# Side-chain replacements in a nanobody against an Eggerthellaceae cupin

The starting design is a 113-residue nanobody (VHH), modelled with all three CDRs against a cupin type-2 domain-containing protein from Eggerthellaceae. Structures and binding effects alike are computed, not measured, and may be mistaken.

Target sequence: MPVYKNRETQRVEKVNGGEGFMIRDRLLSEEKIAEVGGKCTYISQITVEPASSLGIHKHEGECELYFVTSGKALYTENDVEYEVVPGDAMLCESGSTHGIKNASDTEPLTFVAVIMQDPE

Starting nanobody: QVQLQESGGGLVQAGGSLRLSCAASGNTSGLIRMGWYRQAPGKEREFVAAILINGGASYADSVKGRFTISRDNAKNTVYLQMNSLKPEDTAVYYCASSHNDYWGQGTQVTVSS

In silico complex, binder last:
């Protein structure tokens, strides 16, 4: 069946040394990624709970795209902070660091995350 | 949970070769991307190479043409063939798995002139 409904989620604390919790909703399972992903190694919808964050981390040999779907956030890349809103997309390229903080104490932040390996 | 164990490090003269191995055990079904990183004394860890479960590889510019990453999915093992070694390749080499969730203990590579 080509429509993936009722996916299992994971609630994870202090991701990348951040605060609070995120909910990971893998849009494709690890098994499906292994089968069809090609250079895509990860694709999830992420919910960052109120007052929570994903800590600063570095990508190497790969890049990560975030696409914000709801809420508001403070996005940091290479120590520069940006306010981001639904419809914004951010690409952290190989060699850069990034993290994202839910800017709300009451509303969840959601975005899609995609990780892709760099070309050879 | 996954355990990674490196082997194959040692002392070699400049221009020589070494082959590193990284054996993965535990729940290995989701090891989409495996890679090698290295850390020289007083330096930050740097990326060396990564290989996808489908065989696609990516390399740091400093090792392209000299190092080759490969994997044997049946053995859950990743290899790093290091040729034309230089003193600046001296480092502890670490194996890491998908999104760096798991790391090995490291193996020392020392390249003498």
């Amino acid at each position: 069946m080509p429509v993936y409904k009722n996916r299992e989620t994971q609630r994870v604390e202090k991701v990348n040394g951040g605060e609070g919790f995120m909910i990971r909703d893998r849009l494709l399972s690890e098994e499906k990624i292994a089968e069809v992903g090609g250079k895509c190694t990860y694709i999830s919808q992420i919910t960052v709970e109120p007052a929570s964050s994903l800590g600063i981390h570095k990508h190497e040999g790969e890049c990560e795209l975030y696409f914000v779907t709801s809420g508001k956030a403070l996005y940091t890349e290479n120590d520069v902070e940006y306010e981001v809103v639904p419809g914004d997309a951010m690409l952290c390229e190989s060699g850069s660091t990034h993290g994202i903080k839910n800017a709300s104490d009451t509303e969840p932040l959601t975005f899609v995350a995609v990780i892709m390996q760099d070309p050879e | 949970q996954v355990q990674l164990q490196e082997s194959g490090g040692g002392l070699v003269q400049a221009g020589g070769s070494l082959r590193l191995s990284c054996a993965a055990s535990g729940n290995t079904s989701g090891l989409i991307r495996m890679g090698w990183y290295r850390q020289a004394p007083g330096k930050e860890r740097e990326f060396v190479a990564a290989i996808l479960i489908n065989g696609g590889a990516s390399y740091a510019d400093s090792v392209k043409g000299r190092f080759t990453i490969s994997r044997d999915n049946a053995k859950n093992t990743v290899y790093l063939q290091m040729n034309s070694l230089k003193p600046e390749d001296t480092a502890v080499y670490y194996c890491a798995s998908s999104h760096n969730d798991y790391w090995g203990q490291g193996t020392q590579v020392t390249v003498s002139s």

Numbering runs sequentially along each chain, without an antibody scheme. In CDR1, Ile32 rests against target Ile33, Ala34 and Thr41. Binder Arg33 forms a salt bridge with target Glu62 and hydrogen-bonds to Gln117 and the backbone of Glu60 and Gly61, where the nanobody's framework Phe47 also sits. CDR2 covers target Ala34, Lys39 and Gln117, while His99 of CDR3 meets Thr41, Tyr42 and Ile115.

Each step modifies the parent, meaning the best design so far.

## Step 1: G30N

G30N leaves the predicted hold on the target neither tighter nor looser. In CDR1, Gly30 only grazes target Glu30, whereas asparagine lies against it. The added contact brings no evident benefit, so glycine stays.

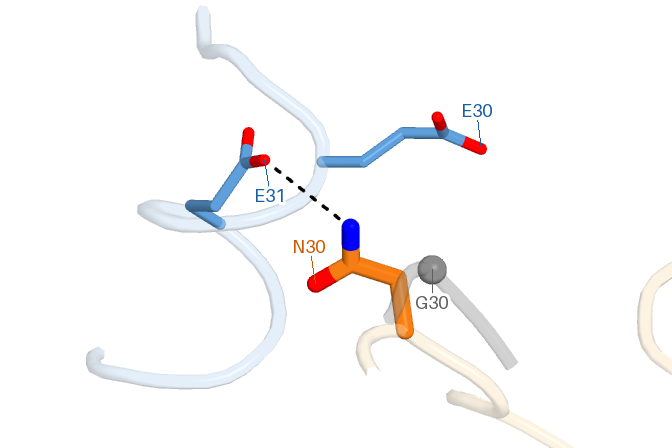
G30N near target Glu30 and Glu31, with the old side chain gray, the new one orange and target residues blue. Each close-up shows one of several predicted models, with close polar atoms joined by dashes; some don't hold up in repeat predictions, and the text doesn't count them.

## Step 2: S29A

Modelled with the target, the S29A variant seems no different as a binder. Ser29 of CDR1 brushes target Glu31, and alanine makes no lasting contact. The hydroxyl appears to contribute little, and the parent is unchanged.

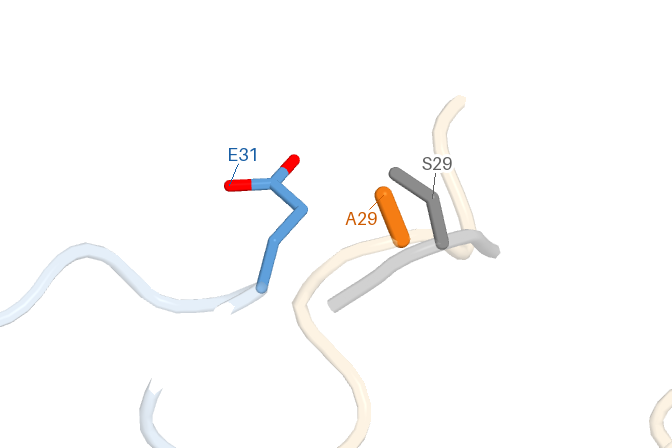
S29A beside target Glu31.

## Step 3: L52D

Predicted binding of L52D is far weaker than the parent's. Leu52 in CDR2 lies against target Lys39 and Gln117, but aspartate yields no reliable bound model. Even with a lysine nearby, a short polar group is probably a poor substitute for leucine's nonpolar surface. Leucine stays.

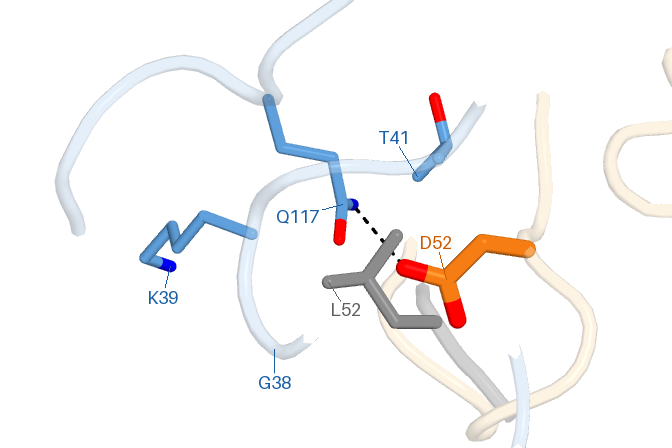
L52D with target Gly38, Lys39, Thr41 and Gln117.

## Step 4: G56D/N100K

The G56D/N100K variant is expected to bind far better. In CDR2, Gly56 offers only a backbone hydrogen bond to target Gln117. Aspartate keeps it, adds side-chain bonding to Gln117, and settles against Lys39 in a salt bridge. In CDR3, Asn100 has no consistent partner, whereas lysine pairs with target Glu60 and hydrogen-bonds to the Lys58 backbone. Binder Leu52 also gains contact with target Thr41.

Both new charges meet opposite ones, which plausibly explains the gain, though the credit cannot be divided. This becomes the parent.

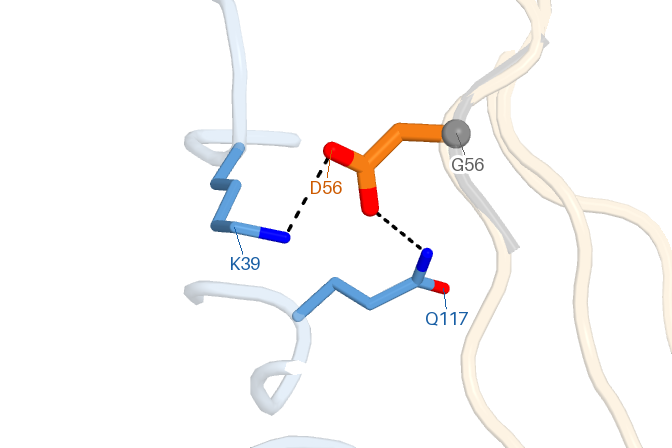
G56D with target Lys39 and Gln117.

## Step 5: G30N

After G30N, the binder should roughly match its new parent in predicted affinity. Asparagine now leans on both target Glu30 and Glu31, where glycine only skims Glu30. Touching these exposed acids apparently earns little, and the replacement is dropped.

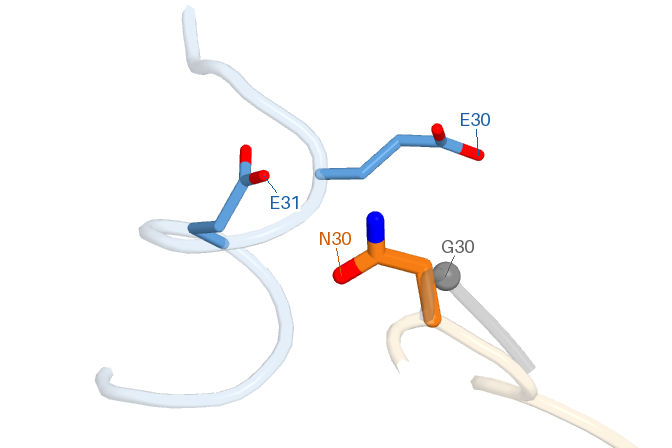
G30N alongside target Glu30 and Glu31.

## Step 6: Y59N

With Y59N, the computed grip is essentially unchanged. Tyrosine and asparagine at this CDR2 position both make only glancing contact with Glu120, the target's last residue, suggesting that the ring does little for binding here. Tyrosine is retained.

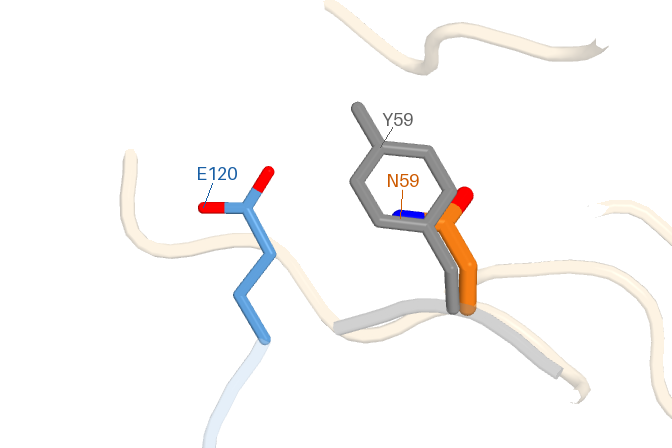
Y59N near target Glu120.

## Step 7: I53V/N54T

In the modelled complex, I53V/N54T looks like a weaker binder. Valine still meets target Ala34, as isoleucine does. Threonine, however, loses Asn54's hydrogen bond to the target Gly38 backbone, and binder Asp56 no longer nestles against Lys39. The shorter, branched threonine may lack the reach, although valine could share the blame. Neither CDR2 replacement is kept.

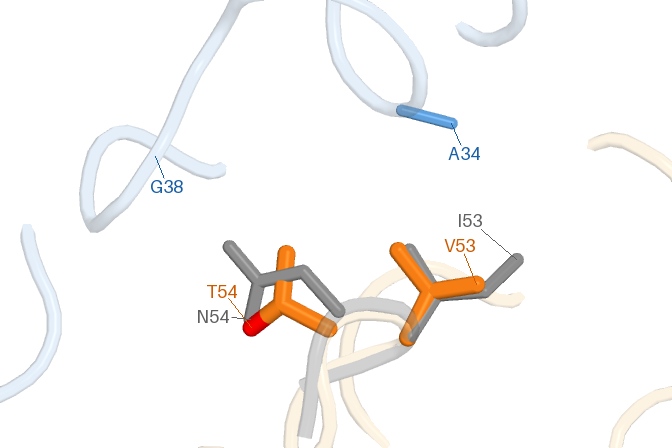
I53V/N54T with target Ala34 and Gly38.

## Step 8: R33E

For R33E, predicted binding falls far below the parent's. Arg33 ties together target Glu62, Gln117 and the Glu60–Gly61 backbone, and with glutamate no credible docked arrangement emerges. The likely cause is the loss of a long, positive hydrogen-bond donor, perhaps compounded by repulsion from the target's acids. Arginine stays.

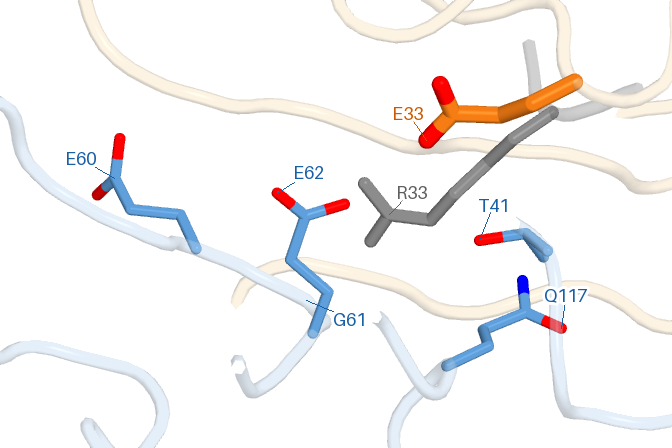
R33E with target Thr41, Glu60, Gly61, Glu62 and Gln117.

## Step 9: A50T

A50T is predicted to bind much worse. Ala50 in CDR2 scarcely reaches target Gln117, and threonine only brushes that residue and Gly61. The losses lie elsewhere: binder Arg33 and Asn54 give up their bonds to the Gly61 and Gly38 backbones, respectively, and Asp56 loses its packing against Lys39. The extra bulk may displace these neighbours, so alanine remains.

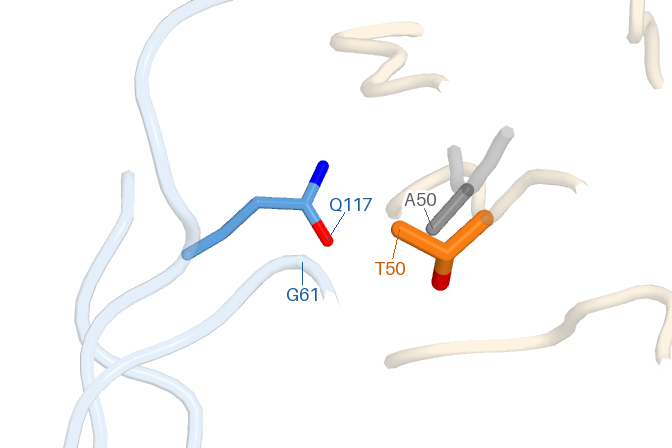
A50T beside target Gly61 and Gln117.

## Step 10: A57R

A57R brings a predicted gain in affinity over the parent. Ala57 in CDR2 sits at the fringe of target Gln117, Pro119 and Glu120, while the longer arginine lies against Glu120. Positive charge should suit this acidic tail, although no salt bridge is seen. The replacement is carried forward.

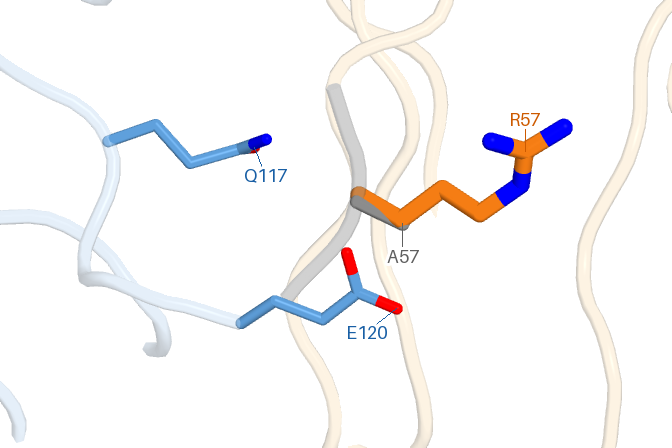
A57R with target Gln117 and Glu120.

## Step 11: S58T

S58T tightens the computed hold on the target. In CDR2, Ser58 rests on target Gln117. Threonine extends that contact to Gly61 and Asp118 and hydrogen-bonds to the backbone of Asp118 and Pro119. Its methyl group probably fills space while helping to orient the hydroxyl. This is the new parent.

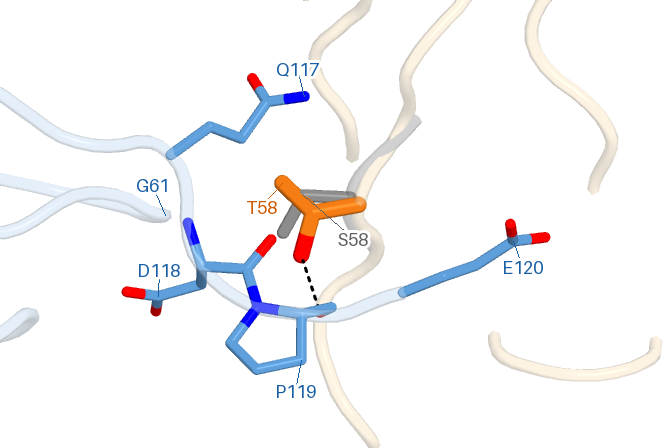
S58T among target Gly61, Gln117, Asp118, Pro119 and Glu120.

## Step 12: I53V/D56F

The modelled I53V/D56F variant appears to be a weaker binder. Valine again preserves contact with target Ala34. Phenylalanine covers Gly38 and Lys39 and keeps the backbone bond to Gln117, but forfeits aspartate's salt bridge and side-chain hydrogen bonding. Binder Thr58 also loses its bond to the Asp118 backbone.

Ring packing may not repay those polar interactions, but I53V is common to this setback and step 7 and is never tested alone. The pair is discarded.

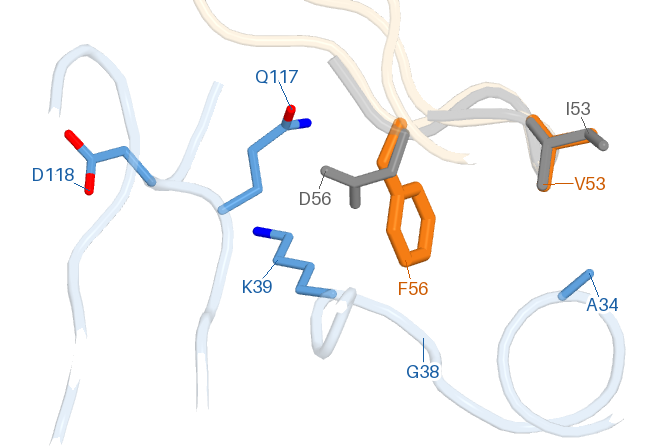
I53V/D56F with target Ala34, Gly38, Lys39, Gln117 and Asp118.

## Step 13: G30N

Predicted binding of G30N is once more on par with the parent's. Asparagine contacts target Glu30 more fully than glycine, while binder Thr58 loses its bond to the Asp118 backbone. Neither difference shows in the outcome, and glycine stays.

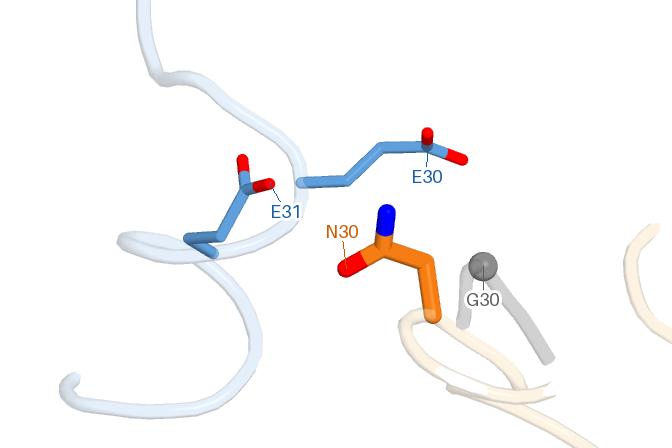
G30N next to target Glu30 and Glu31.

## Step 14: L52N

L52N is expected to bind far worse. Leu52 now fits against target Lys39, Thr41 and Gln117, and asparagine gives no dependable complex. Since this neutral residue fares like aspartate, lost hydrophobic packing is a better explanation than charge. Leucine is kept.

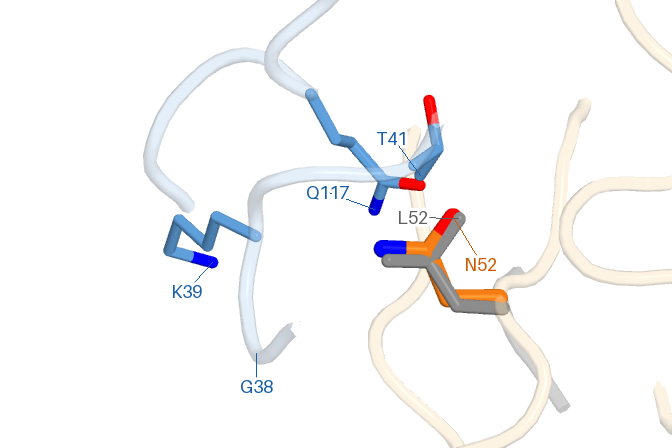
L52N with target Gly38, Lys39, Thr41 and Gln117.

## Step 15: I32P

After I32P, the binder shows a large predicted loss in affinity. Of Ile32's partners, proline keeps target Ile33 but loses Ala34 and Thr41. Binder Arg33 and His99 pick up Thr41 contacts, yet framework Tyr37 loses its packing on Glu60, Asp56 its packing on Lys39, and Asn54 its bond to Gly38. Proline's shorter reach and constrained backbone probably shift the wider interface. Isoleucine stays.

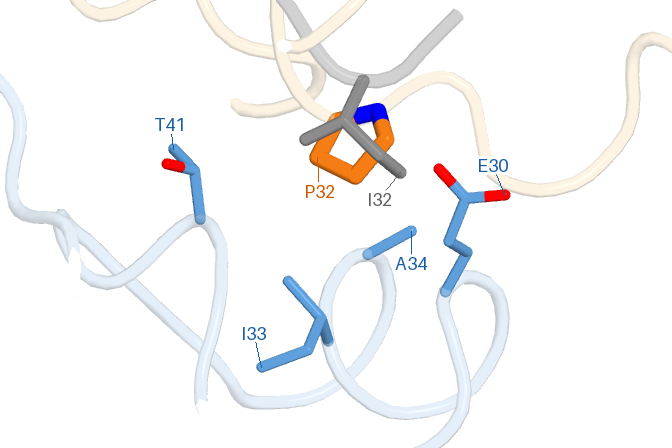
I32P with target Glu30, Ile33, Ala34 and Thr41.

## Step 16: R33Q

R33Q greatly loosens the predicted hold. The nanobody docks differently, with glutamine against target Asn16 instead of in arginine's network around Glu62. Glutamine is uncharged, so repulsion is not needed to explain a loss here: arginine's own charge and reach seem to anchor the binding mode. The parent stands.

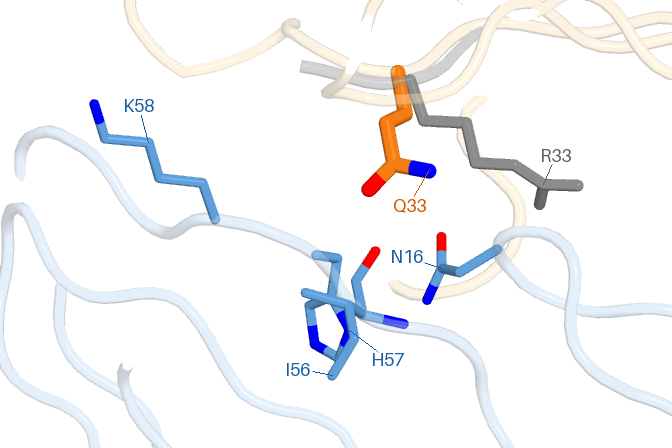
R33Q with target Asn16, Ile56, His57 and Lys58, the old binder overlaid on the new pose.

## The resulting design

The best design carries G56D/A57R/S58T/N100K. It is predicted to bind far better than the start, with a confidently modelled interface.

Final nanobody: QVQLQESGGGLVQAGGSLRLSCAASGNTSGLIRMGWYRQAPGKEREFVAAILINGDRTYADSVKGRFTISRDNAKNTVYLQMNSLKPEDTAVYYCASSHKDYWGQGTQVTVSS

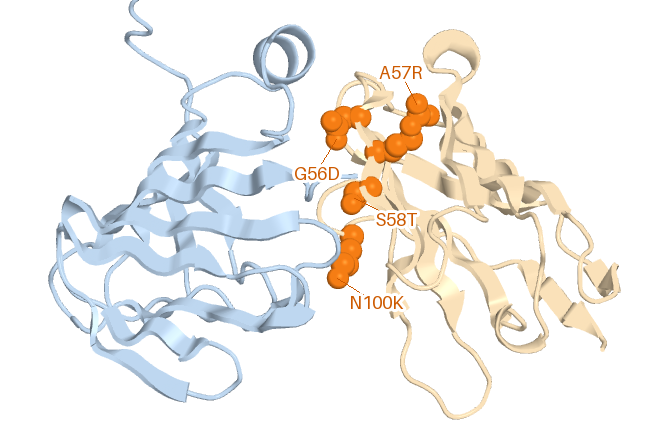
The final complex, with the target pale blue, the binder pale orange and side chains that differ from the start as orange spheres.

## What this target wants from a binder

The predictions favor a nanobody anchored by Arg33 at target Glu62 and the adjoining backbone. Around it, they favor hydrophobic Ile32 against the target's Ile33–Ala34 helix, Leu52 against Lys39, Thr41 and Gln117, and a small residue at binder position 50.

Further out, the preferred side chains are polar and matched to their partners. Binder Asp56 and Lys100, supported as a pair, meet target Lys39 and Glu60. Arg57 and Thr58 each help along the target's tail, while Ile53 and Asn54 are best kept together, facing Ala34 and the Gly38 backbone.

The models argue against removing the arginine at binder position 33, putting short polar residues at 52, adding bulk at 50 or placing proline at 32. The replacements tried at 29, 30 and 59 make little predicted difference, even when they add contact.